The target was a DUF504 domain-containing protein from Thermoprotei.

Target sequence: MTRKTILGILKEIRYSQVKNKYRIYIKDRMISQGVKVISGEEIAGITQLDQILLVDGTIIPVHRVLRIEADGKVLIDRSTSPGRR

Starting nanobody, numbered sequentially along the chain: EVQLVESGGGLVQPGGSLRLSCAASGVISGVYLVGWFRQAPGKGREFVATHLSEGGGSRTNYADSVKGRFTISRDNAGNSVYLQMNSLRAEDTAVYYCLFVVPSPSNPERAVVYWGQGTQVTVSS

Structure prediction before any mutation:
Amino acid sequence: MTRKTILGILKEIRYSQVKNKYRIYIKDRMISQGVKVISGEEIAGITQLDQILLVDGTIIPVHRVLRIEADGKVLIDRSTSPGRR
Amino acid sequence: EVQLVESGGGLVQPGGSLRLSCAASGVISGVYLVGWFRQAPGKGREFVATHLSEGGGSRTNYADSVKGRFTISRDNAGNSVYLQMNSLRAEDTAVYYCLFVVPSPSNPERAVVYWGQGTQVTVSS
């Protein structure tokens, strides 16, 4: 694929047979300088408002996603790629 | 149109039990995640329990504060979810909301989340 979006990657995770290889790094305002890491196995869906639904019913806006990895390979990273760099 | 109606709330003494019910009105199919949340006065909505139906099985999750005391269950025949609450404590006082998640009819790869209107649970002497 020539372009990946967070929503596109989340869709790939939802239909993946190996969800446990995915790590999603999420900004967490309850943890000082905190990043919460969730496994692809914790994703239960994507709402029509572009929110991640987790298996415990937690709903996280997609804009809190900082990075997604698969088997250690970075698929998208907003925290280290601020545009032209 | 689908609406979720909670019942079974009320006033109970510490150590007592309540059983909450939540039923969907209208035609609903494909419910794959159900759950309970609660909100005490002046606090945010807190996860209590969920039940996820996966293709080959199911998975339940509980908040640590309720493990061993609360049990989520589901009746697929009636599109109903239940929360059995035992050994109730004052800190369990809250409005309890049920949650149903279905695939969107117009875009099945997306989720539609339905929330109930809430039922009050008060644990007091």

All structures and binding effects described here were computed, and none was measured.

The first round made the replacement A111L in CDR3, and predicted affinity was higher. Ala111 had formed backbone-to-backbone hydrogen bonds with target Ile46 and Gln48. Leu111 kept them and added packing against Gly45 and Ile46 on a target strand. Glycine has no side chain, so the larger leucine probably covered surface that alanine had left open. Some contacts shifted elsewhere, with binder Leu33 moving from target Leu53 to Val55. This design became the incumbent.

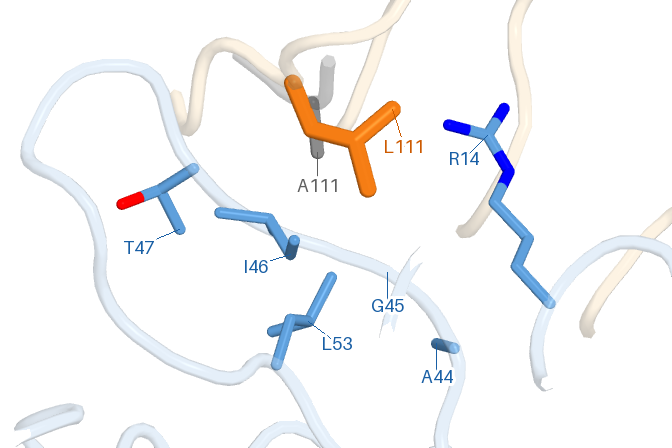
A111L near target Gly45, Ile46 and Thr47, with the old side chain in gray, the new one in orange and target residues in blue. Throughout, dashed lines are the polar contacts of just the one model drawn; the text goes by what most predictions agree on, which may be fewer bonds.

Round 2 paired R59Y/V101I and scored far below the incumbent. In CDR2, Arg59 had donated a hydrogen bond to the backbone of target Glu41, while Val101 in CDR3 had packed against target Leu53. The variant could not be placed reliably on the target. Losing arginine's reach or crowding Leu53 might have been responsible, but the effects could not be separated.

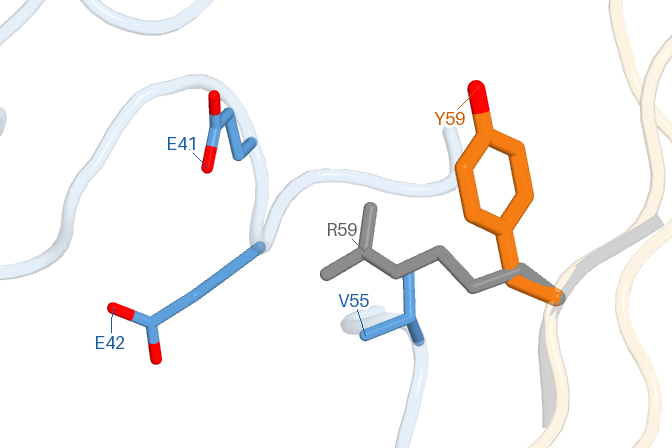
R59Y near target Glu41, Glu42 and Val55, with the variant overlaid on the earlier design's pose.

L111I, in round 3, was computed to be unfavorable. Ile111 still packed on target Gly45 and Ile46 and also reached Thr47 and Leu53, but it lost the backbone hydrogen bond with Gln48. Binder Val112 lost contact with Gln48 too. Isoleucine branches closer to the main chain than leucine does, which may have disturbed the backbone pairing enough to outweigh the extra packing.

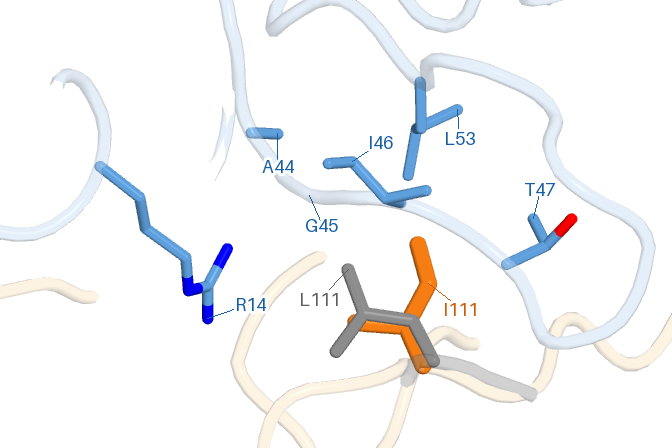
L111I beside target Gly45, Ile46, Thr47 and Leu53.

With L33I/L111V in round 4, predicted affinity was lower. In CDR1, Ile33 contacted target Leu53 where Leu33 had contacted Val55. Val111 preserved the backbone bonds but traded packing on target Gly45 and Ile46 for Thr47, and binder Arg59 lost its hydrogen bond. Valine may have been too short to cover the strand as leucine did, although Ile33 could also have contributed.

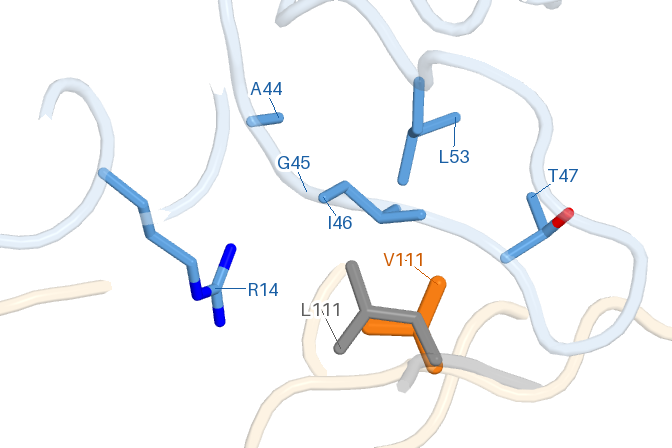
L111V among target Gly45, Ile46 and Thr47.

Round 5 tested Y32F/R59K, which ranked worse. Tyr32 in CDR1 had both packed on target Ala44 and hydrogen-bonded to its backbone. Phe32, lacking the hydroxyl, only packed, against Ala44 and Leu53. Lys59 kept a positive charge but made no stable contact with the target. Each replacement thus removed a hydrogen bond to the target backbone, and either loss could have mattered.

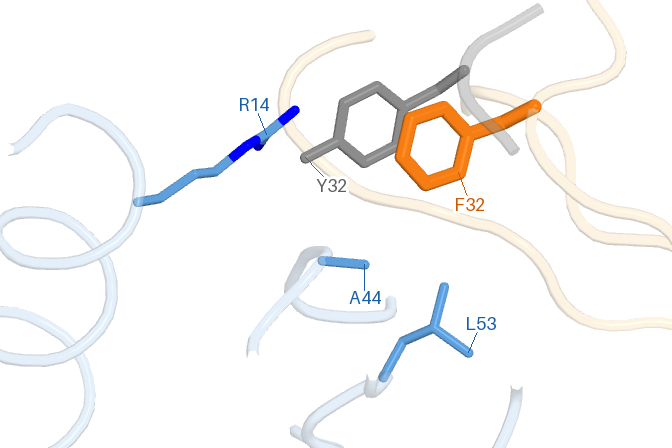
Y32F with target Arg14, Ala44 and Leu53.

Y32S/L111P followed in round 6, and predicted affinity was far lower. No dependable model of the complex emerged. Serine is much shorter than the tyrosine that had reached target Ala44, and proline lacks the backbone NH used in strand pairing. Either could plausibly have undermined the interface.

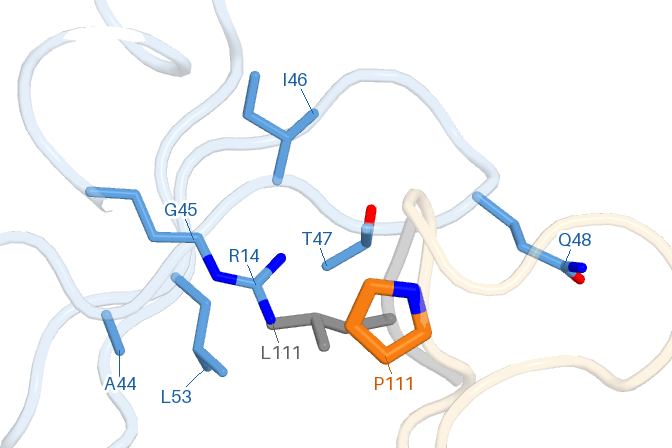
L111P near target Gly45, Ile46 and Gln48, with the variant superimposed on the earlier design's pose.

Round 7 introduced L33M/V34M in CDR1 and scored above the incumbent. Leu33 had packed on target Val55, whereas Met33 reached both Leu53 and Val55, as might be expected of a long, flexible side chain on a hydrophobic patch. Position 34 had no persistent target contact before or after, though an indirect effect on the loop remained possible. Binder Arg110 now lay near the similarly charged target Lys11. Both methionines were carried forward.

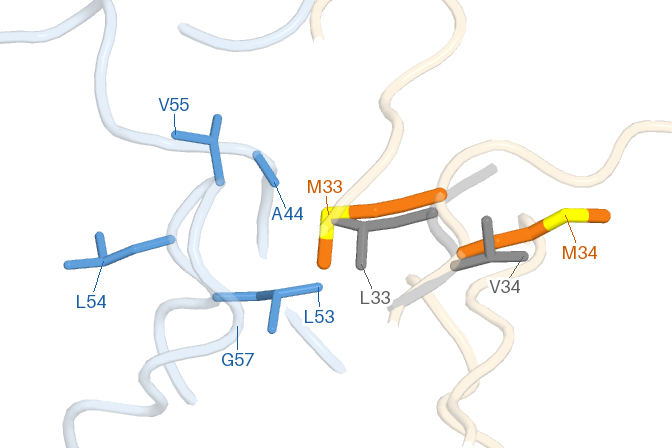
L33M/V34M with target Ala44, Leu53 and Val55.

S104N, the CDR3 replacement in round 8, left predicted affinity essentially unchanged. Ser104 had no lasting target contact in the incumbent, and Asn104 only grazed target Gln48. Exchanging these small polar residues apparently mattered little, and serine stayed.

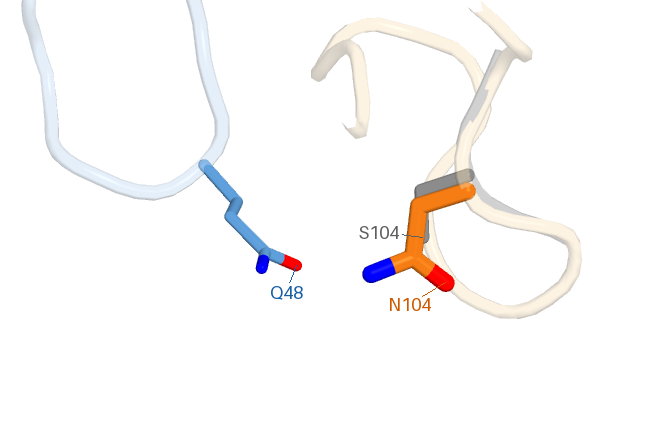
S104N next to target Gln48.

In round 9, Y32R/R59E ranked worse. Arg32 kept the hydrogen bond to the backbone of target Ala44, but gave up the packing there and brought a positive charge close to target Arg14. Glu59 could not donate arginine's hydrogen bond to target Glu41 and merely brushed Val55. These costs seemed to exceed the gains elsewhere, which included contacts between binder Ser104 and target Gln48.

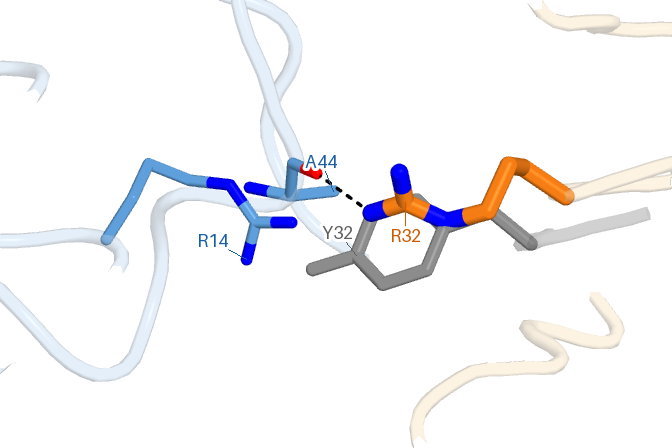
Y32R alongside target Arg14 and Ala44.

R59S/L111H was computed to be strongly unfavorable in round 10. The short Ser59 lost the link to target Glu41. His111 retained the backbone pairing and added a hydrogen bond to the backbone of target Ile46, but lacked the packing that the incumbent's Leu111 made on Arg14, Gly45 and Ile46. A polar ring was probably a poor substitute on this surface, though its share of the decline was not isolated.

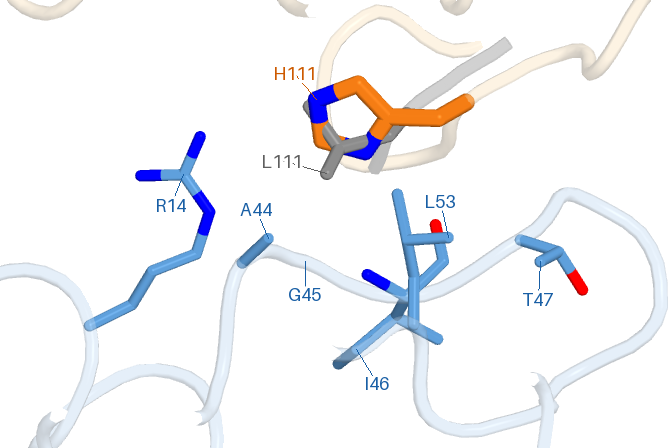
L111H near target Arg14, Gly45 and Ile46.

Round 11 combined M33L/L52T and ranked far worse. Met33 had packed on target Leu53 and Val55, and Leu52 in CDR2 on Val55, but the variant yielded no trustworthy binding geometry. Because earlier designs had accommodated Leu33, suspicion fell more on the smaller, more polar Thr52, or on the two changes together.

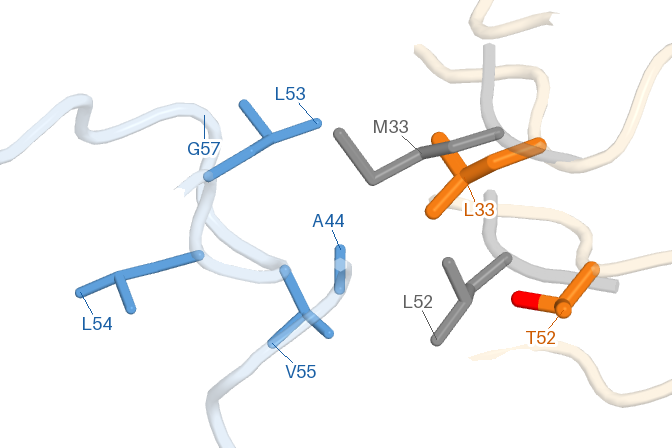
M33L/L52T near target Ala44, Leu53 and Val55, with the variant placed on the earlier design's pose.

Round 12 made R110M in CDR3, which scored about level with the incumbent. Arg110 had packed along target Ile46, Thr47 and Gln48 and formed a salt bridge with Asp50, while sitting near Lys11. Met110 kept that packing and added Lys11 to it, shedding both the salt bridge and the like-charge contact. The gains and losses may have cancelled. Arginine was retained.

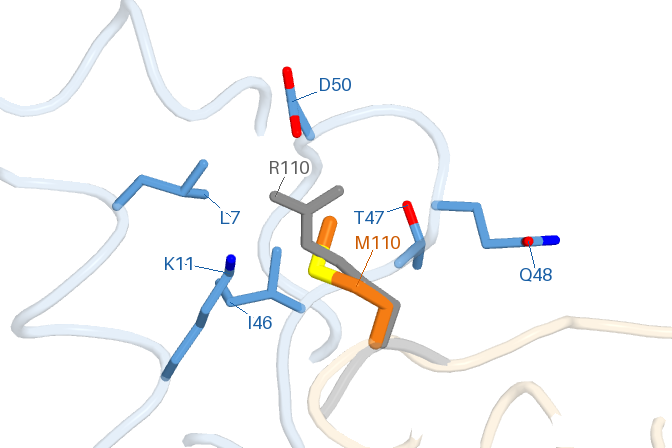
R110M among target Lys11, Ile46, Thr47, Gln48 and Asp50.

Predicted affinity was lower for E109N/L111I in round 13. Glu109 in CDR3 had formed a salt bridge with Lys11 on a target helix. Neutral Asn109 kept the packing on Lys11 and hydrogen-bonded to target Arg14 through its backbone, but lost the charge pair. Ile111 again lacked the backbone bond with target Gln48. Since L111I had been unfavorable alone, the cost of Asn109 remained uncertain.

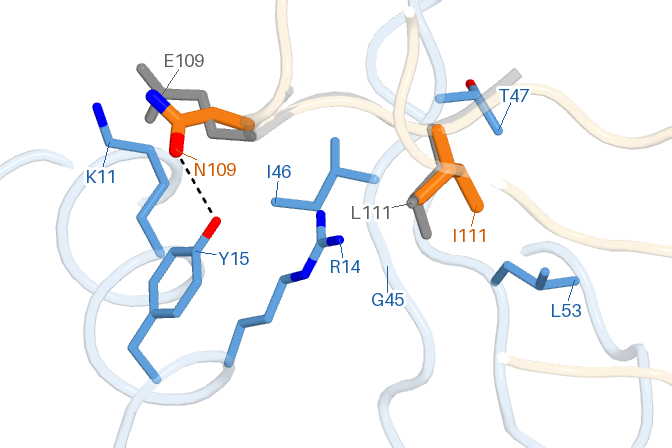
E109N/L111I with target Lys11, Arg14, Gly45 and Ile46.

Round 14 tried L52F, and the design scored far below the incumbent. Phe52 packed on target Val55 just as Leu52 had, but binder Met33 lost its contact with that residue. The bulky ring may have crowded the shared patch, although the contacts alone did not explain so large a drop.

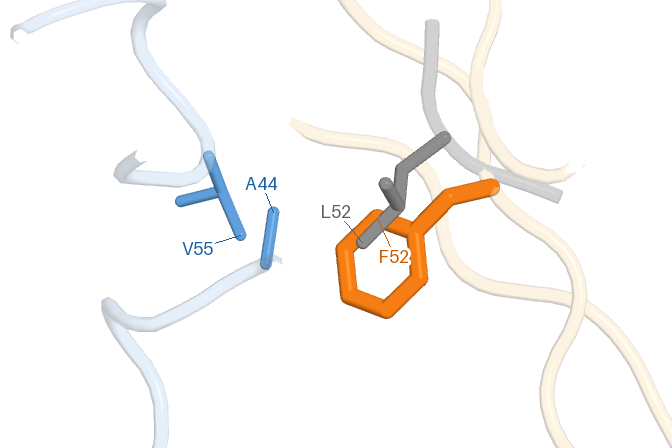
L52F beside target Ala44 and Val55.

R59K/V113T ranked worse in round 15. Lys59 only skimmed target Glu41 and again failed to reproduce arginine's hydrogen bond. In CDR3, Val113 had lightly touched target Thr47 and Leu53, and Thr113 made no consistent contact. The lost hydrogen bond was the likelier cause, but lysine was never tested alone.

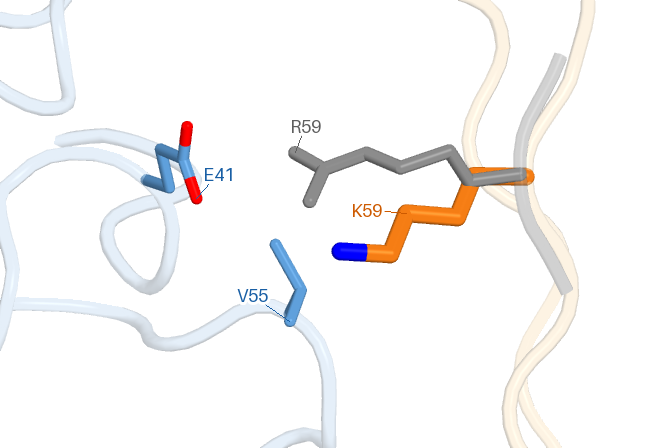
R59K with target Glu41 and Val55.

In round 16, E109D/V113Q was computed to be favorable. Asp109 kept the packing and salt bridge with target Lys11 and added a hydrogen bond to Tyr15, suggesting that the shorter acid was well placed against this helix. Gln113 made only glancing contact with target Thr47, Leu53 and Ile59. Elsewhere, binder Glu54 gained a salt bridge with target Lys19, and binder Arg110 was no longer close to Lys11. Binder Met33 shifted from target Leu53 to Ala44, and binder Leu111 lost its packing on Ile46. Neither replacement could be credited separately, and both were kept.

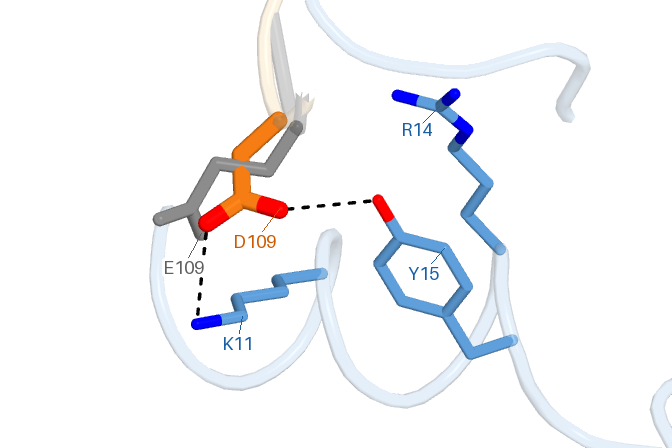
E109D facing target Lys11, Arg14 and Tyr15.

That incumbent was the best design overall. It carried L33M/V34M/E109D/A111L/V113Q, had a confidently modelled interface, and its predicted affinity was far higher than that of the starting nanobody.

Final sequence: EVQLVESGGGLVQPGGSLRLSCAASGVISGVYMMGWFRQAPGKGREFVATHLSEGGGSRTNYADSVKGRFTISRDNAGNSVYLQMNSLRAEDTAVYYCLFVVPSPSNPDRLVQYWGQGTQVTVSS

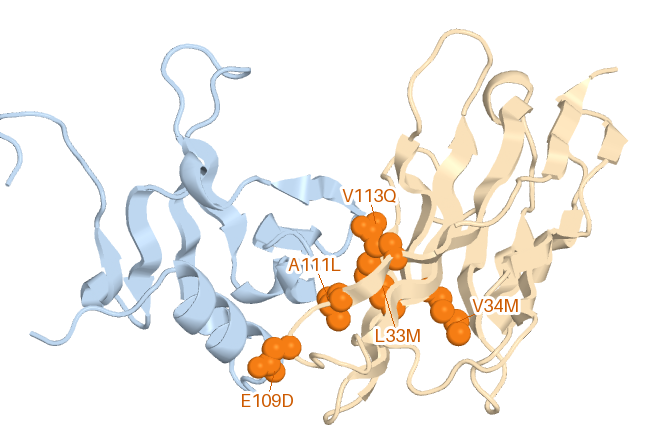
The whole final complex, with the target in pale blue, the binder in pale orange and side chains that differ from the start as orange spheres.

Taken together, the predictions favored a CDR3 whose backbone paired with target Ile46 and Gln48, with leucine at binder position 111 covering Gly45. Alanine and isoleucine ranked worse there, as did combinations containing valine, histidine or proline. They also favored an acid at binder position 109 facing target Lys11, with aspartate additionally reaching Tyr15. Position 110 accepted either arginine or methionine, both long enough to lie along target Ile46 to Gln48, while position 104 was indifferent between serine and asparagine.

Around target Ala44, Leu53 and Val55, the predictions favored moderately sized aliphatic side chains, with methionine at binder position 33 (adopted together with Met34), leucine at 52 and valine at 101. Binder Phe37 and Phe47 packed against target Asp56, and binder Thr50 bonded to the backbone of target Val55, though none of these was varied. Binder Tyr32 and Arg59 supplied hydrogen bonds to the target backbone at Ala44 and Glu41. Every design that replaced either ranked worse, always with another change present. The computed results argued against giving up those bonds, disturbing the backbone pairing at binder position 111, putting an aromatic ring at 52, or placing a positive charge at 32 beside target Arg14.